Substitutions in a minibinder against a Flavobacteriales arsenate reductase

The target was arsenate reductase (glutaredoxin) from Flavobacteriales.

Target sequence: MITVYHNPRCRKSREALAHLDEKGAQYNVRLYMNGEQSMTAAELEEVLEALDMDALELVRTNEALWKEQYKHLELDEQEIVLAMIEHPRLMERPIIVKGNKAVVARPADAMDAIL

Starting minibinder: RREELRRARPRTPEELAEVLDLFFEILSEVFPEDSPIATPLLVRVDETFQAAMRVILALARGAPEAEVAALRAEYERLRAEARALLAEVDRLLQ

Structure prediction before any mutation:
Amino acid sequence: MITVYHNPRCRKSREALAHLDEKGAQYNVRLYMNGEQSMTAAELEEVLEALDMDALELVRTNEALWKEQYKHLELDEQEIVLAMIEHPRLMERPIIVKGNKAVVARPADAMDAIL
Amino acid sequence: RREELRRARPRTPEELAEVLDLFFEILSEVFPEDSPIATPLLVRVDETFQAAMRVILALARGAPEAEVAALRAEYERLRAEARALLAEVDRLLQ
């Protein structure tokens, strides 16, 4: 089962869905930007493990929110995870998950490594 | 730009992607990123364009007529729902 962590406002996220559709793949869309659909820490930690990334590697560090509220802090792994859960715009996207493997699909065809 | 969007008739995945990019660019100018009023519309519009993409891709690969008809029916259903949401949002903003 393929799961796409999707932000509809993000062009790269929309391109990832188109890429899967072009391949005729079936997938589940996980929306996470709204509070009702927020990821839990456990869910994001599982995604990070599948990506083989530290939490900071998944953060969009050029975001104004990050630079203003977090960049000057000495945050541990768990605190960075919680920051991304509180502010999903900080999380790089899209994320394609298949089994215990994942990739950030930038560009879209980077997902081919795990399909 | 709204007139360009209204007249768009995308026939390829690339053309559809351009129309969608223009739509979200325009929408982002009107609504903040986390607007609870716009979010249901954003989701349904995104679903509608993905359904349109599936129709375009099926036609491009010469899919069986029954498959194209099913994909087109799903596209039309989602499009109608998106238009209803757009009308409701317009009404609430007046």

All structures and binding outcomes described here were predicted by computation, with no measurements behind them.

1. Changing Phe24 to Glu, in the binder's second helix, was expected to hurt. The phenyl ring had rested against Pro8, Arg9 and Arg14 of the target, whereas the glutamate variant could not be placed reliably. Two nearby arginines might seem to invite an acid, but the ring's broad nonpolar face was probably worth more.

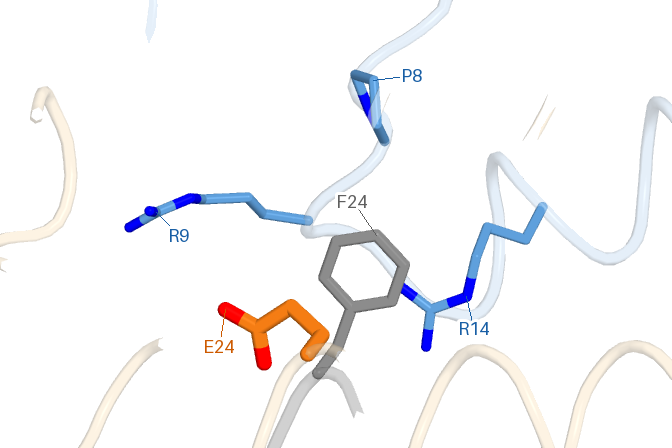
Phe24 to Glu beside target Pro8, Arg9 and Arg14, with the old side chain gray, the new one orange and target residues blue. In every panel, a dashed line is a polar contact in that particular model; the discussion ignores those that don't recur across predictions.

2. Leu42 to Val, in the third helix, brought a large predicted gain. Leucine had only grazed target Arg9; valine packed against both Pro8 and Arg9, and binder Ser28 gained a hydrogen bond to Arg9. The shorter side chain may have let this target loop settle closer. This variant became the parent.

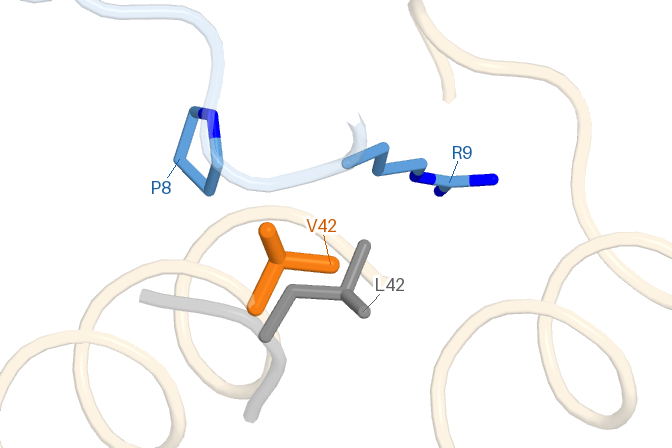
Leu42 to Val, with Pro8 and Arg9 of the target.

3. Gln50 to Arg, further along the third helix, was expected to help and was carried forward. Both side chains lay against target Leu17, so the contacts alone did not explain the difference. A positive charge near target Asp21 was a plausible advantage, although no salt bridge appeared.

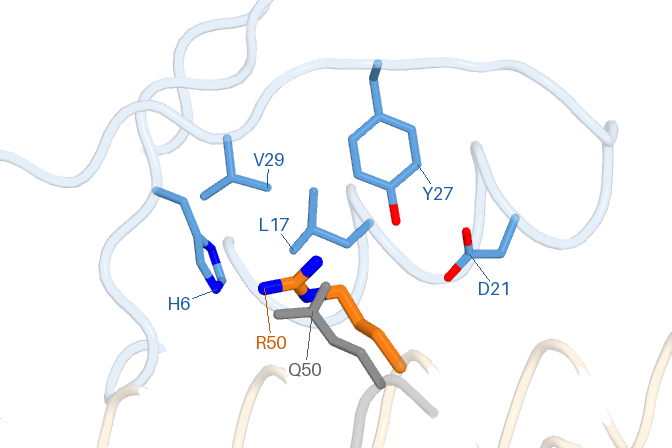
Gln50 to Arg among target His6, Leu17, Asp21, Tyr27 and Val29.

4. In a binder loop, Arg11 to Glu left predicted binding about the same. Neither residue made a lasting contact with the target, which probably explained why even a charge reversal mattered so little. The parent was kept.

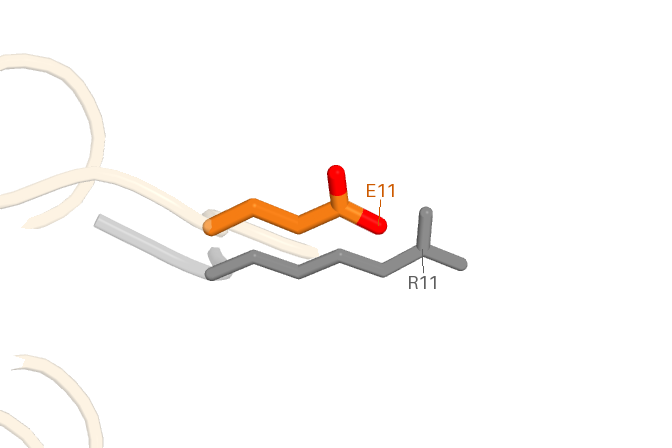
Binder Arg11 to Glu, with no target residue near enough to be drawn.

5. A large predicted loss followed from Arg50 to Glu. Glutamate still touched target Leu17 and added a hydrogen bond to Tyr27, but it brought a negative charge close to target Asp21. Repulsion between the two carboxylates appeared to outweigh the new bond.

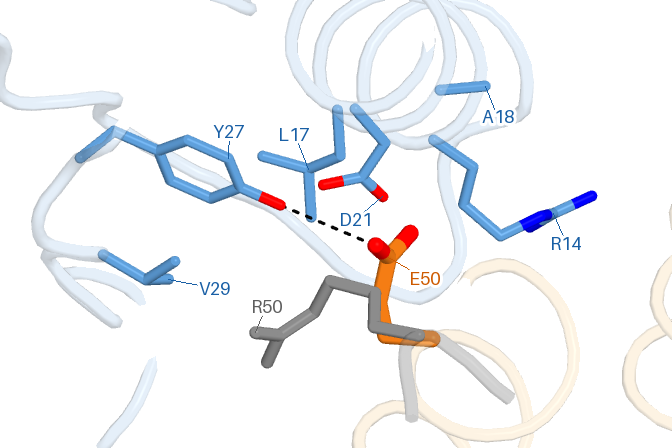
Arg50 to Glu near target Leu17, Asp21 and Tyr27.

6. Thr39 to Gln, in the third helix, was predicted to be neutral and was not retained. Glutamine lay against target Asn34 as threonine had, suggesting that either polar side chain could serve this contact.

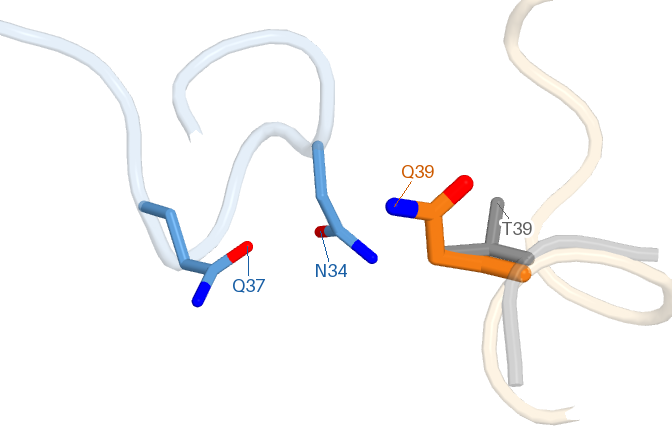
Thr39 to Gln, with target Asn34 and Gln37.

7. Leu20 to Ala, in the second helix, gave a predicted gain. Leucine had packed against target Arg14, which alanine scarcely reached, but binder Leu27 now met target Arg9. Removing bulk may have allowed the helix to sit better as a whole. Ala20 joined Val42 and Arg50 in the parent.

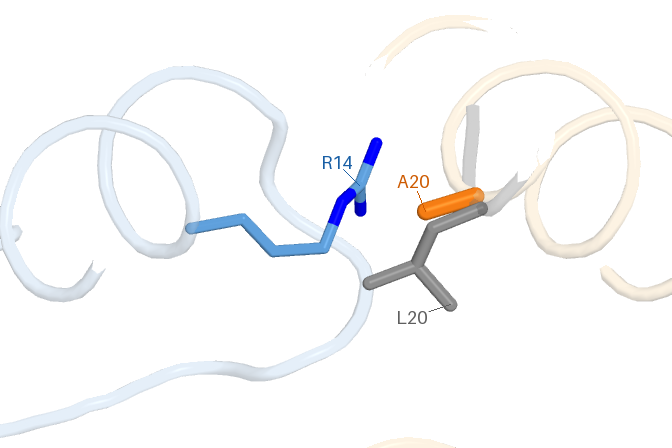
Leu20 to Ala beside target Arg14.

8. Phe24 to Ala was expected to hurt badly. Of the ring's contacts with target Pro8, Arg9 and Arg14, only a faint touch on Arg14 survived, and binder Leu27, Ser28 and Glu33 each lost a contact with Arg9. New salt bridges, from binder Asp21 to target Arg11 and from binder Glu33 to target Arg89, did not compensate. The ring seemed to support the network around Arg9.

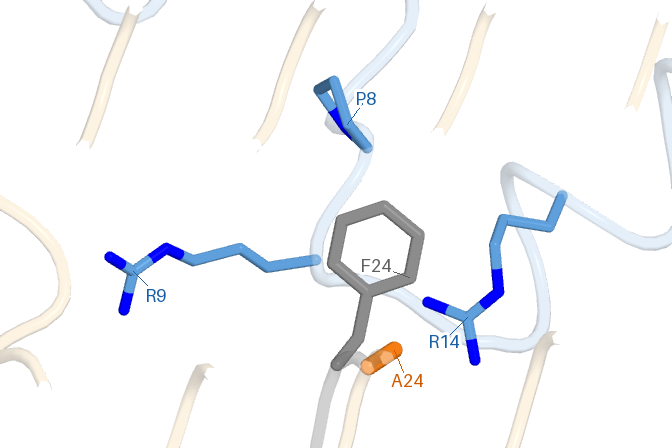
Phe24 to Ala, with target Pro8, Arg9 and Arg14.

9. With Leu57 to Phe, in the third helix, the prediction hardly moved. Either residue rested on target Asp21 and Glu22. Binder Arg54 gained packing against that aspartate, while binder Glu33 and Val42 lost contacts with target Arg9, in what may have been an even trade. Leucine stayed.

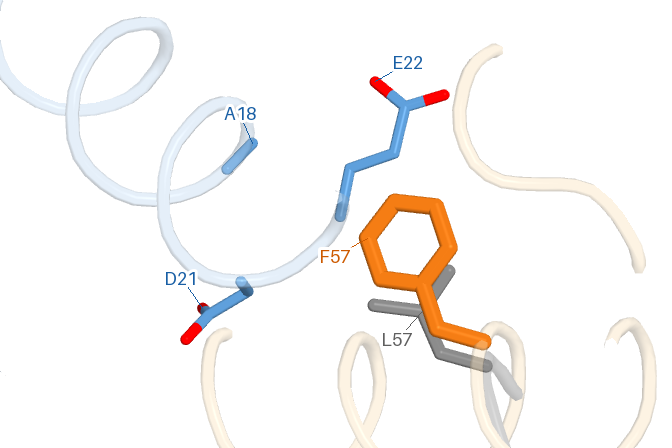
Leu57 to Phe opposite target Ala18, Asp21 and Glu22.

10. Val42 to Met produced a predicted loss. Methionine kept the contact with target Arg9 but gave up Pro8, and binder Phe24, Leu27 and Ser28 all lost their hold on Arg9. Like the original leucine, it was probably too long for a site that suited compact valine.

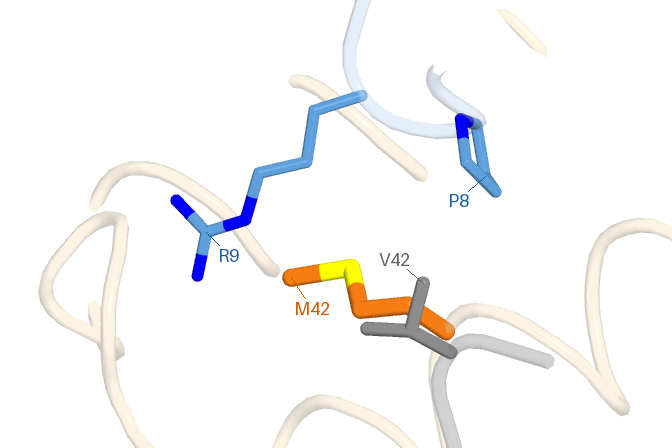
Val42 to Met beside target Pro8 and Arg9.

11. For Phe24 to Val, the predicted loss was large. Valine reached target Arg14 but neither Pro8 nor Arg9. The contacts of binder Leu27 and Ser28 with Arg9 also disappeared, as did a hydrogen bond from binder Glu33 to target Asn7. Nonpolar character without the span of the ring was apparently insufficient.

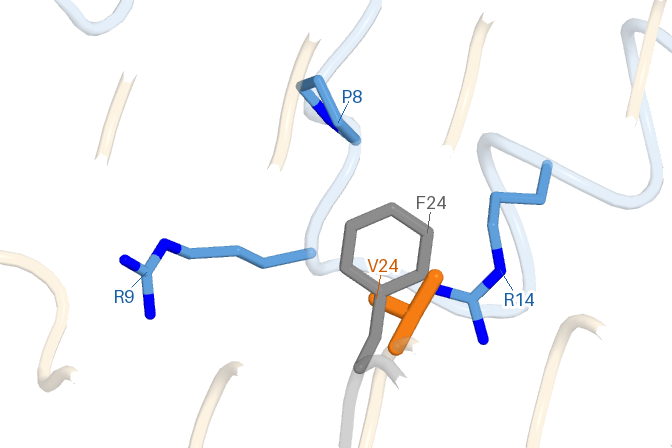
Phe24 to Val near target Pro8, Arg9 and Arg14.

12. Arg50 to Asp was expected to hurt. Aspartate formed a hydrogen bond to target Tyr27, but it gave up the packing on Leu17 and sat near the like charge of target Asp21. Binder Glu33 and Val42 also lost contacts with target Arg9. As with glutamate, charge repulsion was a likely cause.

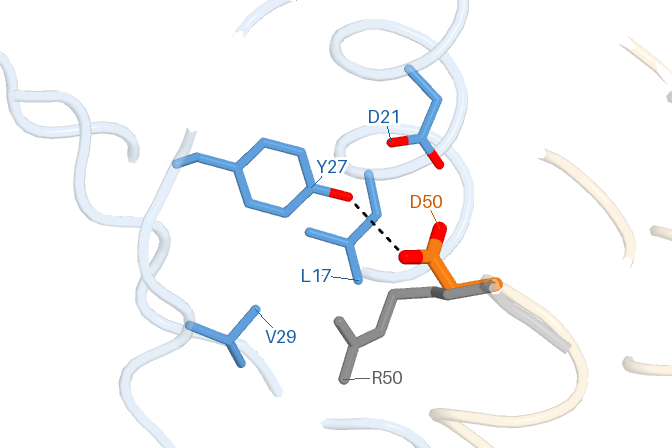
Arg50 to Asp among target Leu17, Asp21, Tyr27 and Val29.

13. Asp46 to Ile, in the third helix, led to a large predicted loss. Aspartate had made a hydrogen bond to target His6 and packed against His6 and Pro8. An isoleucine side chain cannot form that bond, but the variant yielded no dependable model of the complex, so this explanation remained tentative.

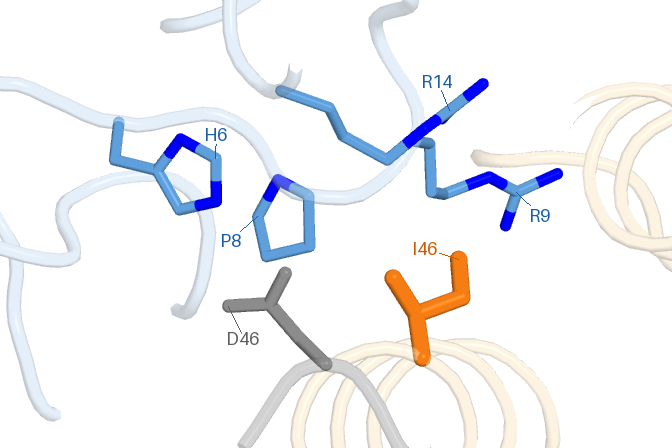
Asp46 to Ile, with target His6, Pro8, Arg9 and Arg14.

14. The substitution Arg50 to Phe came out as a predicted loss. The ring kept the contact with target Leu17 and spread onto Arg14 and Ala18. That wider packing did not help was consistent with a preference for positive charge near target Asp21.

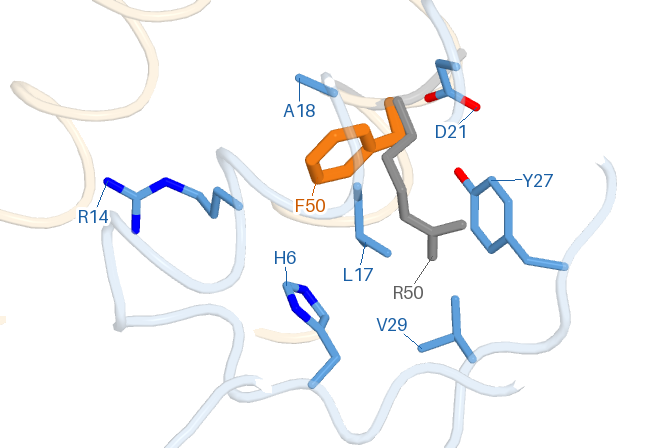
Arg50 to Phe near target Arg14, Leu17, Ala18 and Asp21.

15. Glu33 to Asp, in the loop between the second and third helices, was expected neither to help nor to hurt. Both acids touched target Met33. Glutamate's hydrogen bond to Asn7 and backbone hydrogen bond to Arg9 gave way to salt bridges with target Arg9 and Arg89. Elsewhere, binder Asp21 gained a salt bridge to target Arg11, while binder Ser28 and Val42 lost contacts with Arg9. The exchanges seemed to cancel, and the parent kept Glu33.

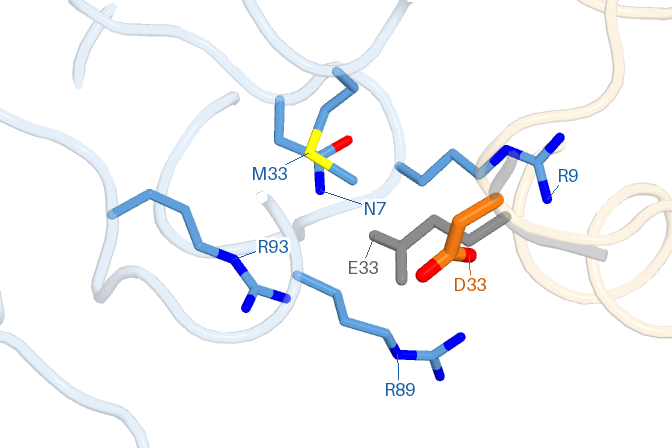
Glu33 to Asp among target Asn7, Arg9, Met33, Arg89 and Arg93.

16. Asp46 to Trp was expected to hurt greatly. Where aspartate had fitted against target His6 and Pro8, tryptophan gave no trustworthy bound arrangement. Together with the isoleucine result, this suggested that the site needed a small hydrogen-bond acceptor and tolerated nonpolar bulk poorly.

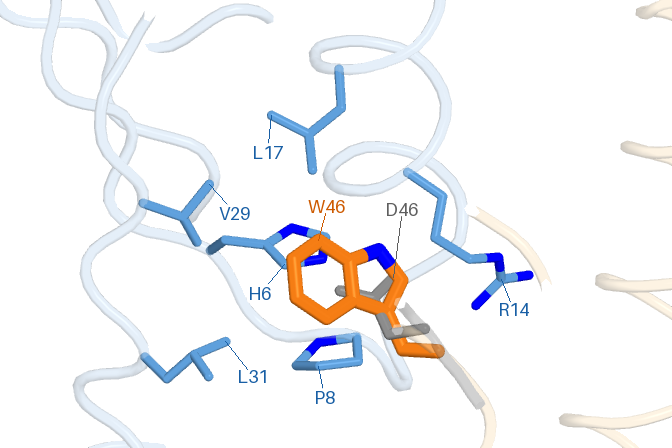
Asp46 to Trp, with target residues including His6, Pro8 and Leu31.

17. Ala20 to Ile carried a large predicted loss. Isoleucine restored packing on target Arg14, which alanine only brushed. However, binder Asp46 no longer packed against target His6, and binder Arg54 lost both its salt bridge to target Asp21 and its hydrogen bond to Tyr27. As with leucine, bulk here appeared to buy a local contact at the expense of the wider fit.

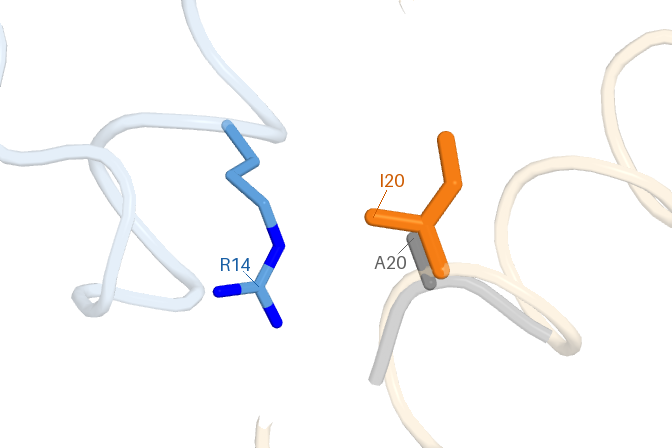
Ala20 to Ile beside target Arg14.

18. Changing binder Asp21 to His, in the second helix, made no appreciable predicted difference. Histidine still lay against target Arg11 but lacked the salt bridge to Arg14. Binder Ser28 and Glu33 lost hydrogen bonds to target Arg9, and binder Arg54 lost its salt bridge to target Asp21. A new salt bridge from binder Glu18 to target Arg11 may have offset some of this, though the contacts did not fully account for the result. The substitution was not kept.

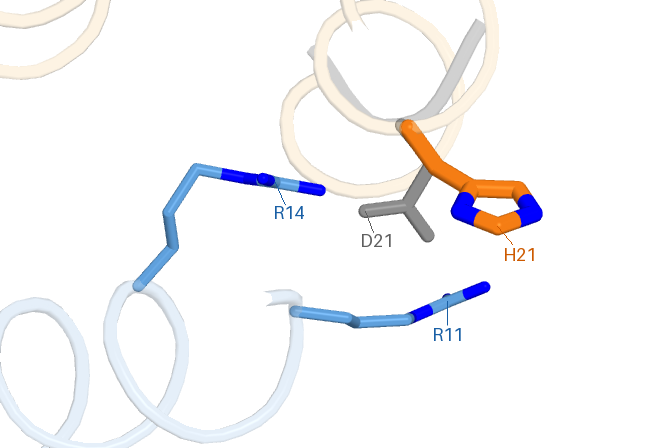
Binder Asp21 to His, with target Arg11 and Arg14.

The best design combined Leu20 to Ala, Leu42 to Val and Gln50 to Arg. It showed a large predicted gain over the starting minibinder, and its interface was modelled with confidence.

Final sequence: RREELRRARPRTPEELAEVADLFFEILSEVFPEDSPIATPLVVRVDETFRAAMRVILALARGAPEAEVAALRAEYERLRAEARALLAEVDRLLQ

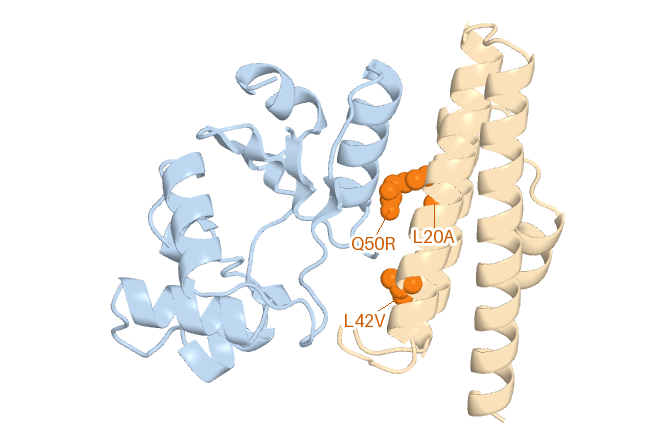
The whole final complex, with the target pale blue, the binder pale orange and the side chains that differ from the start as orange spheres.

The predictions favored a binder fitted closely around the target loop from His6 to Arg9. Three binder positions carried that fit: a broad aromatic ring in Phe24, a compact nonpolar side chain in Val42, and a small hydrogen-bonding acid in Asp46. Binder Leu27, Ser28 and the loop from Phe31 to Glu33 completed the contacts around target Arg9. Along the neighboring target helix, the preference was for a small residue at binder position 20, opposite Arg14, and for arginine at position 50, over Leu17, while binder Arg54 engaged target Asp21 and Tyr27.

The changes predicted to be worth avoiding were smaller or acidic residues at binder position 24, longer side chains at 42, nonpolar bulk at 20 or 46, and loss of the positive charge at 50, especially to glutamate. Binder positions 11, 21, 33, 39 and 57 each tolerated the one alternative tried, without a predicted gain.